The target is a YARHG domain-containing protein from Cyanophyceae.

Target sequence: MGYGWLSQRRITEAELDGRNALSLDLLRNAVFARHGRRFVNSTLQDYFNSQPWYTPRYNPEQFPARLLTPIERHNVDTILRYQERTGQRYF

Starting nanobody sequence: QVQLQESGGGLVQAGGSLRLSCAASGGTVSNYAVGWFRQAPGKEREFVAASSRSGGSTYYADSVRGRFTISRDNAKNTVYLEMNSLKPEDTAVYYCAATKNLDADPEFQGEYKFWGQGTQVTVSS

Computed backbone of the complex, before any changes:
């Protein structure tokens, strides 16, 4: 449900094929949103505010550094490498 | 467009300390998130430390946590990396980098658009 799988298993770059730039940015930022990060970009904030699982807890400047698990860190890095290689950055 | 200039590198004995400076010009450093990265010979550039724009969040690689401290002096338009308890494996060229994207992942070097030229730190055993 939602984006929970990004916290449960390591993904591969192949699993990202076919996603557009917006989808990739939302996927990556969902890892942070699951930990309650608020966002500076209003489109990101509005998107996550519309998600029933989202509970904002931290202003961006106070988001705790150590909240991401090793699985989550891996998945964020995987999405970022894919986005950098393909040029697919929406925000 | 901001330009970044690192300084403060040099030769130091293991167990010693250095303070690196990242001076900004052509822009105001308090408008940017700032990160420090390093590259040892034959290795990929790796994350060291980062500061959110306000300094409200700081981030450290596990290998330097507790030994290095990132800080800001907005009056001097400068960000610092205080490095204590230095080890030979800290030997590298150190780069500071900046981004205006305040939703950027602070540990990912691809998020940073503005880079300094680097300063060499050599830690002898």
């Amino acid at each position: 449900m939602g984006y929970g799988w990004l916290s449960q298993r390591r993904i591969t770059e192949a699993e990202l094929d076919g996603r557009n730039a917006l989808s990739l940015d939302l996927l990556r930022n969902a890892v942070f949103a699951r930990h309650g990060r608020r966002f500076v970009n209003s489109t990101l904030q509005d998107y996550f505010n519309s998600q029933p699982w989202y509970t904002p807890r931290y202003n961006p400047e106070q988001f705790p550094a150590r909240l991401l698990t090793p699985i989550e860190r891996h998945n964020v890095d995987t999405i970022l490498r894919y986005q950098e290689r393909t040029g697919q950055r929406y925000f | 467009q901001v330009q970044l200039q690192e300084s403060g590198g040099g030769l130091v004995q293991a167990g010693g300390s250095l303070r690196l400076s990242c001076a900004a010009s052509g822009g105001t450093v308090s408008n940017y998130a700032v990160g420090w990265f390093r590259q040892a010979p034959g290795k990929e550039r790796e994350f060291v430390a980062a500061s959110s724009r306000s300094g409200g969040s700081t981030y450290y690689a596990d290998s330097v946590r507790g030994r290095f401290t990132i800080s800001r002096d907005n009056a001097k338009n400068t960000v610092y990396l205080e490095m204590n308890s230095l080890k030979p494996e800290d030997t590298a060229v150190y780069y500071c980098a900046a981004t205006k994207n305040l939703d950027a992942d602070p540990e990912f070097q691809g998020e940073y658009k503005f880079w300094g030229q680097g300063t060499q730190v050599t830690v002898s055993s």

All structures and binding outcomes described here are computational predictions, and none has been measured.

## Variant 1

Binder Ser57 to Thr in CDR2 is combined with Gly110 to Leu in CDR3. Ser57 hydrogen-bonds to the target backbone at Glu61 and Phe63, while Gly110 only grazes target Glu84.

The variant scores above the starting design and becomes the current lead. Thr57 keeps a bond to the Glu61 backbone, and Leu110 lies against target Leu80 and Arg81. This added packing may outweigh the hydrogen bonds lost in CDR2, although neither substitution is tested alone.

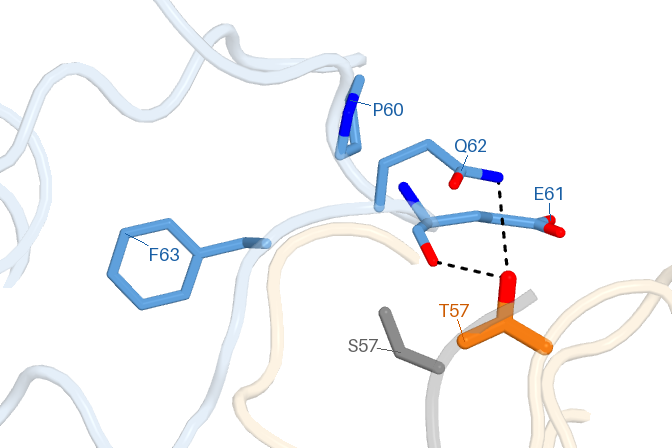
Binder Ser57 to Thr, with the old side chain gray, the new one orange, and target Pro60, Glu61, Gln62 and Phe63 blue. These views use one predicted model apiece and draw its polar contacts as dashes; the description keeps to bonds found in a majority of the models.

## Variant 2

Binder Phe108 to Trp enlarges a CDR3 ring that rests on target Leu68, Arg73, Val76, Asp77 and Leu80.

The calculation strongly disfavors it, and Phe108 stays. Tryptophan retains the other contacts but loses Leu68, suggesting that the bulkier indole fits this partly hydrophobic surface poorly.

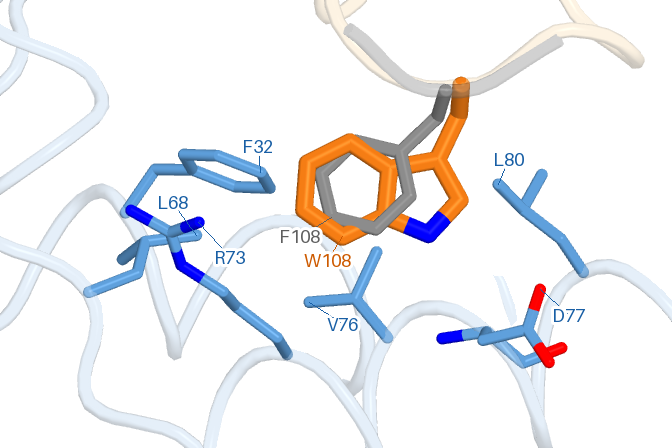
Binder Phe108 to Trp among target Leu68, Arg73, Val76, Asp77 and Leu80.

## Variant 3

Leu102 to Met and Glu111 to Arg both alter the binder's CDR3. Leu102 touches target Val40 and bonds through its backbone to Arg37. Glu111 forms salt bridges with target Arg28 and Arg89 and contacts Leu80.

The pair scores far below the current lead and is dropped. The binder cannot be placed reliably, so its new contacts are unknown. Repulsion between Arg111 and the target arginines is a plausible cause, though Met102 may contribute.

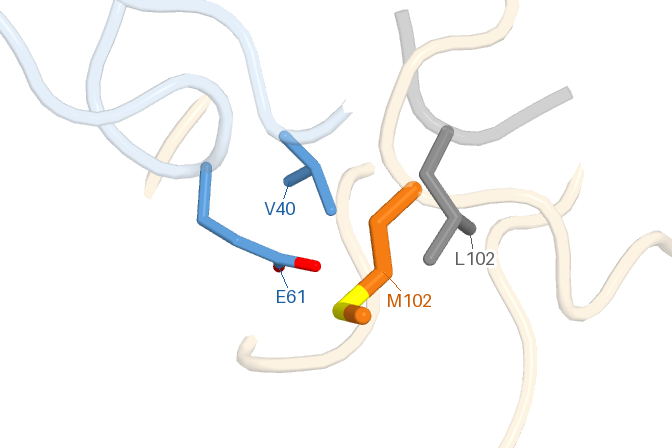
Binder Leu102 to Met, shown with target Val40 and Glu61.

## Variant 4

Binder Asp105 to Phe replaces a charged CDR3 side chain that lies against target Phe32.

This variant is predicted to bind much more tightly and becomes the current lead. Phe105 contacts target Phe63, Ala65 and Leu68 as well as Phe32, which binder Phe108 now also reaches. Covering this nonpolar patch with a ring instead of a carboxylate probably more than repays the loss of a salt bridge between binder Asp103 and target Arg37.

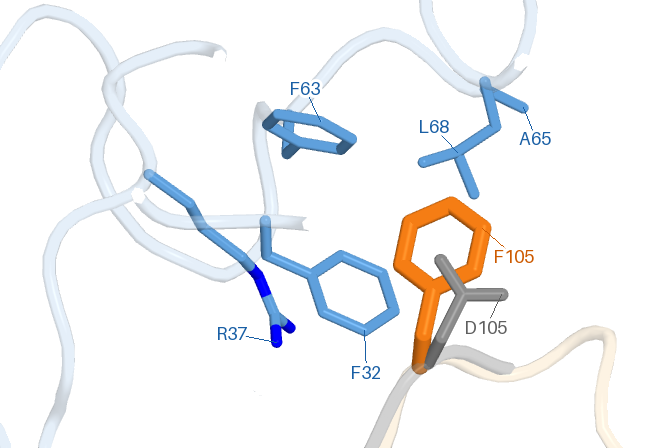
Binder Asp105 to Phe beside target Phe32, Phe63, Ala65 and Leu68.

## Variant 5

Binder Ser52 to Thr accompanies Phe105 to Met. Ser52, in CDR2, hydrogen-bonds to target Glu61, and Phe105 covers the patch around target Phe32.

Together they are expected to hurt, and the current lead stands. Thr52 loses the bond to Glu61, while Met105 gains target Arg37 but gives up Leu68. A flexible chain may fill the patch less well than a ring, but the two effects are not separated.

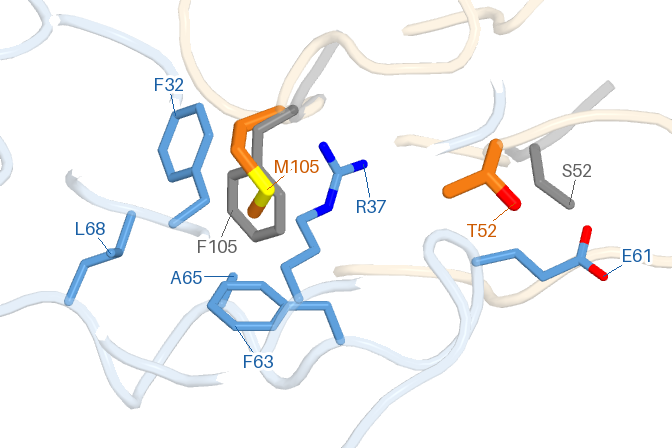
Binder Ser52 to Thr and Phe105 to Met with target Phe32, Arg37, Glu61, Phe63 and Leu68.

## Variant 6

Binder Tyr59 to Ser shortens a CDR2 side chain that hydrogen-bonds to the backbone of target Glu61.

Predicted binding is much weaker, so Tyr59 is kept. Serine makes no consistent contact, and binder Phe108 loses touch with target Phe32 and Leu68. A hydroxyl here apparently needs tyrosine's length to reach the target.

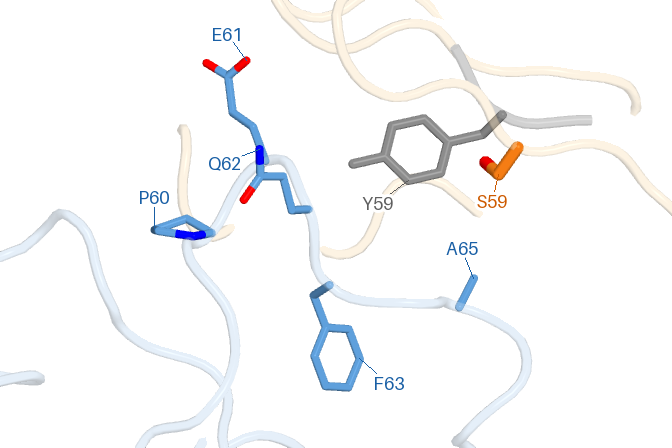
Binder Tyr59 to Ser, shown with target Glu61, Phe63 and Ala65.

## Variant 7

Binder Asp103 to Glu lengthens an acidic CDR3 side chain. Asp103 sits against target Phe39, Val40 and Leu44, hydrogen-bonds to the backbone of Val40 and Asn41, and bonds to Arg37 through its own backbone.

The variant scores below the current lead and is set aside. Glu103 preserves most of these contacts and adds a salt bridge to Arg37, so the contacts do not explain the decline. The longer chain may fit with some strain.

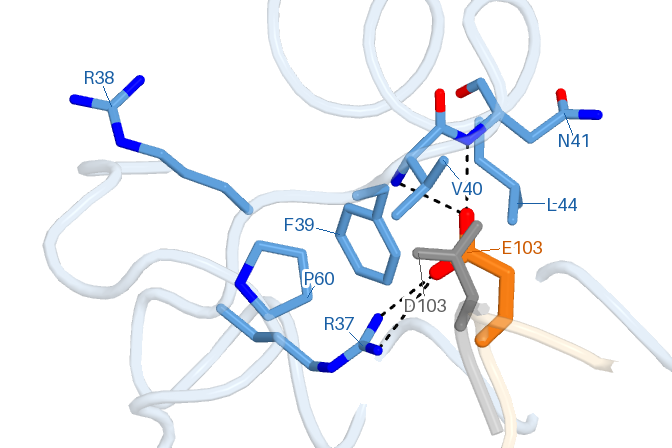
Binder Asp103 to Glu among target Arg37, Phe39, Val40, Asn41 and Leu44.

## Variant 8

Binder Thr57 to Asn changes a residue that now simply leans on target Glu61.

The prediction is essentially unchanged, and Thr57 remains. Asn57 adds a hydrogen bond to the Glu61 backbone, and the backbone of binder Ala104 bonds to target Arg37. These bonds may do little more than replace bonds to water.

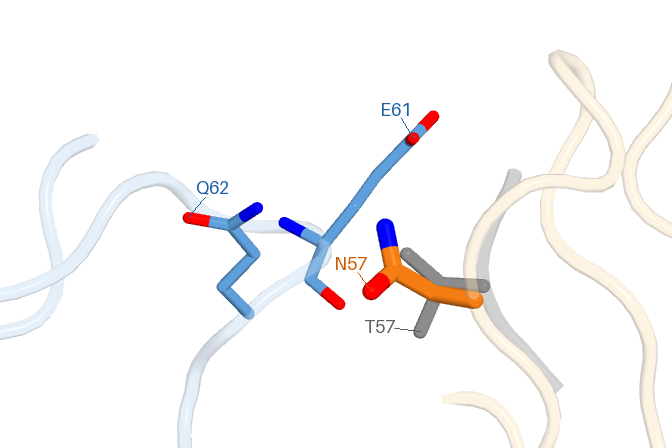
Binder Thr57 to Asn beside target Glu61 and Gln62.

## Variant 9

Binder Ser52 to Thr is paired with Leu102 to Gly. Ser52 hydrogen-bonds to target Glu61, and Leu102 rests on target Val40.

The calculation favors the pair, which becomes the current lead. Thr52 holds its bond to Glu61 this time, while Gly102 only skims the target. The backbones of binder Arg53 and Ser54 gain bonds to Glu61, and binder Tyr59 gains one to the backbone of target Phe63. This fuller network may explain the gain, which cannot be assigned to either substitution alone.

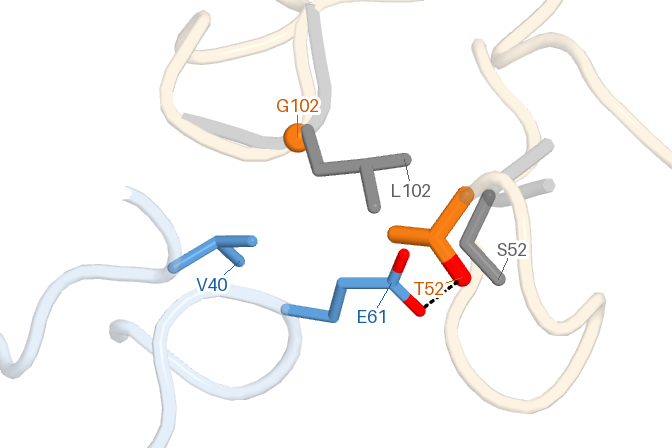
Binder Ser52 to Thr and Leu102 to Gly with target Val40 and Glu61.

## Variant 10

Tyr59 to Met and Phe108 to Glu replace two binder aromatics. Tyr59 bonds to the target backbone at Glu61 and Phe63 and touches Ala65. Phe108 contacts target Phe32, Leu68, Arg73, Val76 and Leu80.

The variant scores far below the current lead and is discarded. No dependable binding geometry emerges. Losing the tyrosine hydroxyl and bringing a charge to a largely nonpolar surface could each be costly.

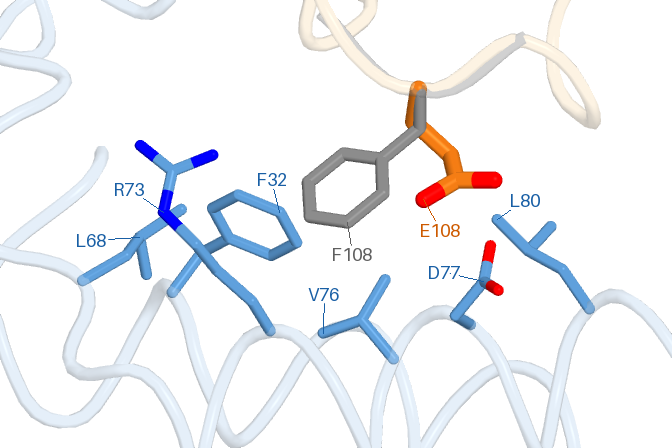
Binder Phe108 to Glu, overlaid on the earlier design's pose, with target Phe32, Leu68, Arg73, Val76 and Leu80.

## Variant 11

Binder Thr57 to Met comes with Phe108 to Tyr. Thr57 bonds to the backbone of target Glu61, and Phe108 spans target Phe32, Leu68 and the helical stretch from Arg73 to Leu80.

Much weaker binding is predicted, and neither substitution is kept. Met57 trades its hydrogen bond for contact with target Gln62. Tyr108 bonds to the Arg73 backbone but loses Phe32 and Leu68. Tryptophan also loses Leu68, so a poorer ring fit probably contributes.

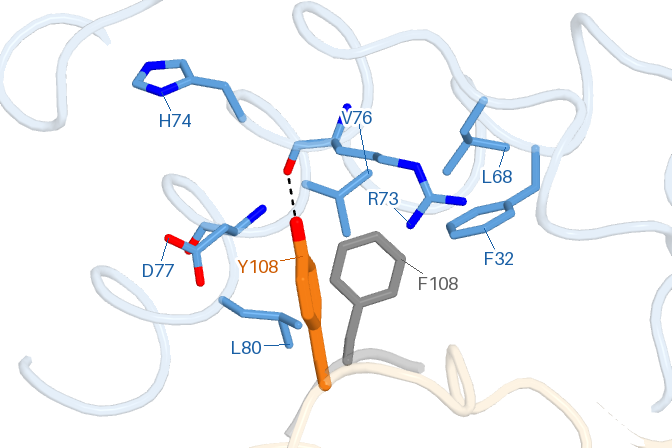
Binder Phe108 to Tyr with target Phe32, Leu68, Arg73, Val76, Asp77 and Leu80.

## Variant 12

The binder substitutions are Tyr59 to Phe and Phe105 to Arg. Tyr59 bonds to the target backbone at Glu61 and Phe63, and Phe105 covers target Phe32, Phe63, Ala65 and Leu68.

The combination is strongly disfavored by the calculation and is dropped. Lacking a hydroxyl, Phe59 merely brushes Phe63. Arg105 loses Ala65 and Leu68 and sits near the like-charged target Arg37. Lost bonds, lost packing and repulsion may all contribute.

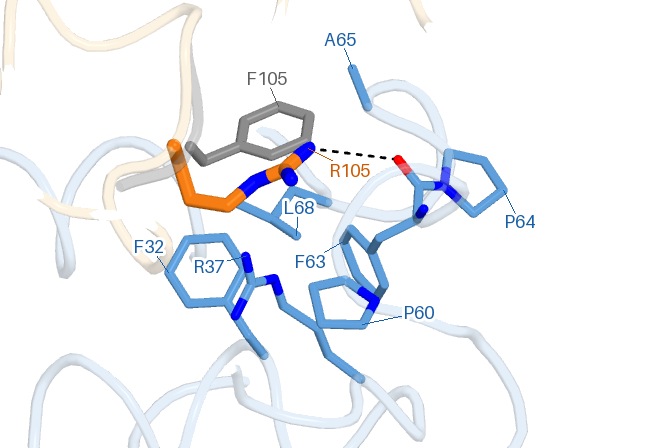
Binder Phe105 to Arg with target Phe32, Arg37, Phe63, Ala65 and Leu68.

## Variant 13

Binder Asp103 to Leu is combined with Phe105 to Val. Asp103 bonds to the target backbone at Val40 and Asn41, while Phe105 occupies the patch around target Phe32.

These substitutions are expected to hurt greatly, leaving the current lead in place. The modelled complex is too uncertain to assign contacts. Leucine's side chain cannot accept hydrogen bonds, and valine is probably too small to span the patch.

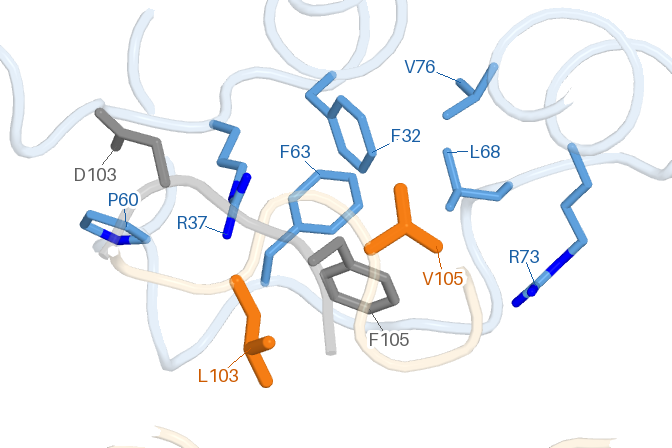
Binder Asp103 to Leu and Phe105 to Val, overlaid on the earlier design's pose, with target Phe32, Arg37, Phe63 and Leu68.

## Variant 14

Thr57 to Asp and Tyr59 to Phe alter the binder's CDR2. Both original residues bond to the backbone of target Glu61, and Tyr59 also bonds to that of Phe63.

The variant scores far below the current lead and is not retained. Asp57 touches target Glu61 and Gln62 without hydrogen bonding, Phe59 makes only marginal contact, and binder Thr52, Arg53 and Ser54 lose bonds to Glu61. The missing tyrosine hydroxyl and an acid beside Glu61 could both unsettle this network.

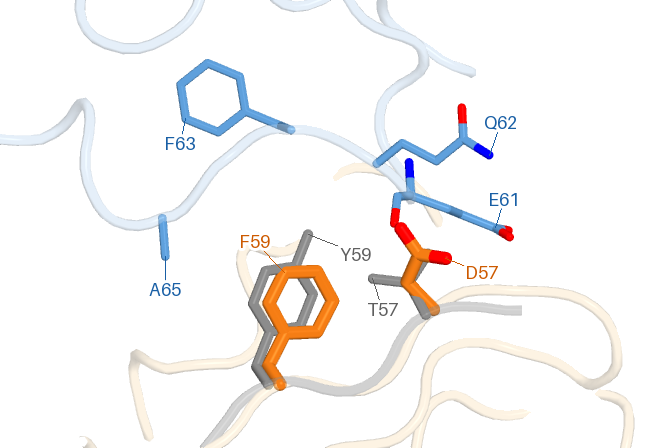
Binder Thr57 to Asp and Tyr59 to Phe with target Glu61, Gln62, Phe63 and Ala65.

## Variant 15

Binder Thr52 to Gly accompanies Gly102 to Leu. Thr52 hydrogen-bonds to target Glu61, while Gly102 lightly contacts target Arg37, Val40 and Pro60.

The pair is predicted to bind more weakly and is set aside. Leu102 regains its packing against Val40, but binder Gly52 and Ser54 make no bonds to Glu61. That network appears to matter more than the recovered contact.

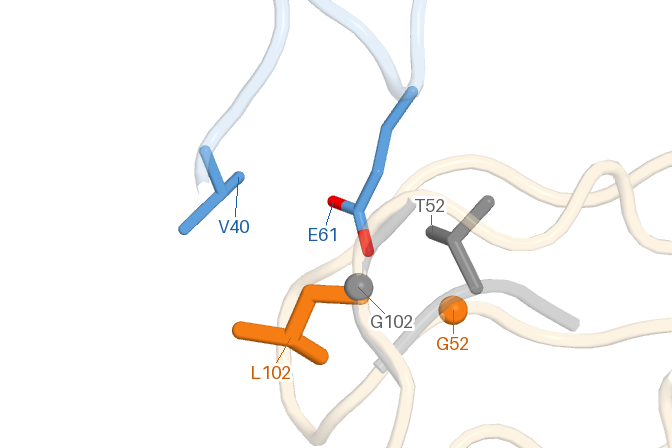
Binder Thr52 to Gly and Gly102 to Leu with target Val40 and Glu61.

## Variant 16

Binder Thr52 to Glu is paired with Asp103 to Gly. Thr52 bonds to target Glu61, and Asp103 engages target Arg37, Phe39, Val40, Asn41 and Leu44.

The calculation heavily disfavors this variant, and the current lead stands. The binder's placement is unresolved. Glu52 may repel Glu61, while glycine removes the carboxylate that bonds to the target backbone.

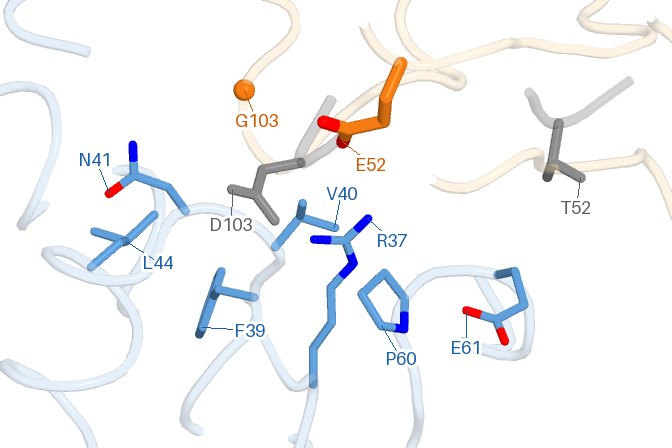
Binder Thr52 to Glu and Asp103 to Gly, overlaid on the earlier design's pose, with target Arg37, Val40, Asn41 and Glu61.

## Variant 17

Binder Tyr59 to Glu comes with Phe105 to Tyr. Tyr59 bonds to the target backbone at Glu61 and Phe63, and Phe105 contacts target Phe32, Phe63, Ala65 and Leu68.

Predicted binding is far weaker, and neither substitution is adopted. Glu59 touches Ala65 but makes no hydrogen bonds, and Tyr105 retains only Phe32. The nonpolar patch may accommodate a hydroxyl poorly, although the loss of Tyr59 could itself account for much of the decline.

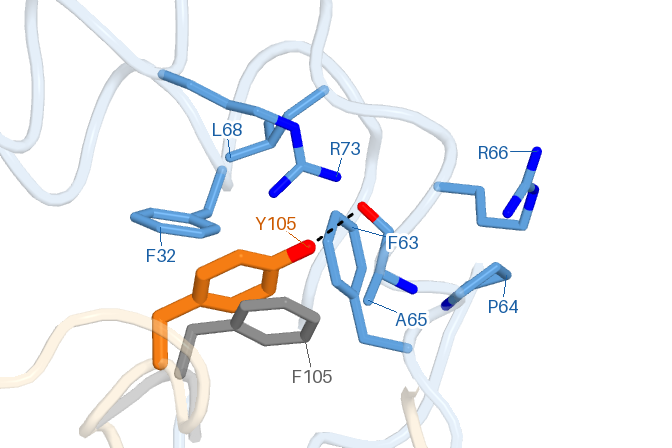
Binder Phe105 to Tyr with target Phe32, Phe63, Ala65 and Leu68.

## Final design and target preferences

The best design is variant 9, which scores far above the starting nanobody. It carries Ser52 to Thr, Ser57 to Thr, Leu102 to Gly, Asp105 to Phe and Gly110 to Leu.

Final sequence: QVQLQESGGGLVQAGGSLRLSCAASGGTVSNYAVGWFRQAPGKEREFVAASTRSGGTTYYADSVRGRFTISRDNAKNTVYLEMNSLKPEDTAVYYCAATKNGDAFPEFQLEYKFWGQGTQVTVSS

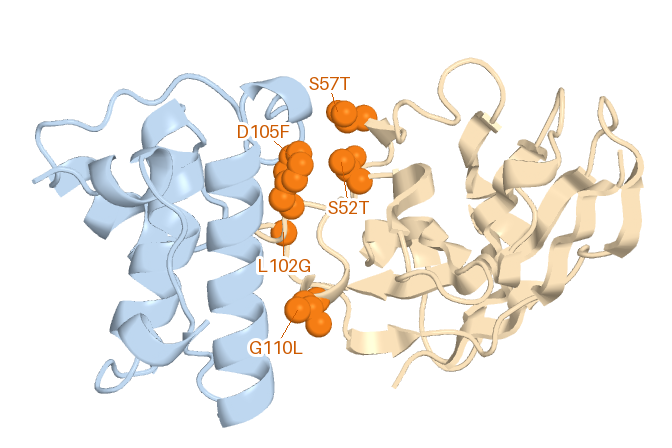
The final complex, with the target pale blue, the binder pale orange, and side chains that differ from the start as orange spheres.

The predictions favor phenylalanine at binder positions 105 and 108, covering the nonpolar surface of target Phe32, Phe63, Leu68, Val76 and Leu80. Phe105 gives the clearest gain, and Leu110 extends the packing to target Arg81. At binder position 103, the short aspartate is preferred for bonding to the target backbone, and an extra salt bridge does not make glutamate better. Binder Glu111 complements target Arg28 and Arg89, though its contribution is not isolated.

In CDR2, the predictions favor Tyr59, whose hydroxyl reaches the target backbone, and small, neutral polar residues at 52 and 57 around target Glu61. Position 57 accepts threonine or asparagine, and CDR3 position 102 appears not to need a side chain.

Single substitutions argue against enlarging the ring at binder position 108, shortening 59 or lengthening 103. With less certainty, paired substitutions argue against charges or hydroxyls at 105 and 108, acids in CDR2 near target Glu61, a positive charge at 111, and removal of the hydrogen-bonding groups at 52, 59 and 103.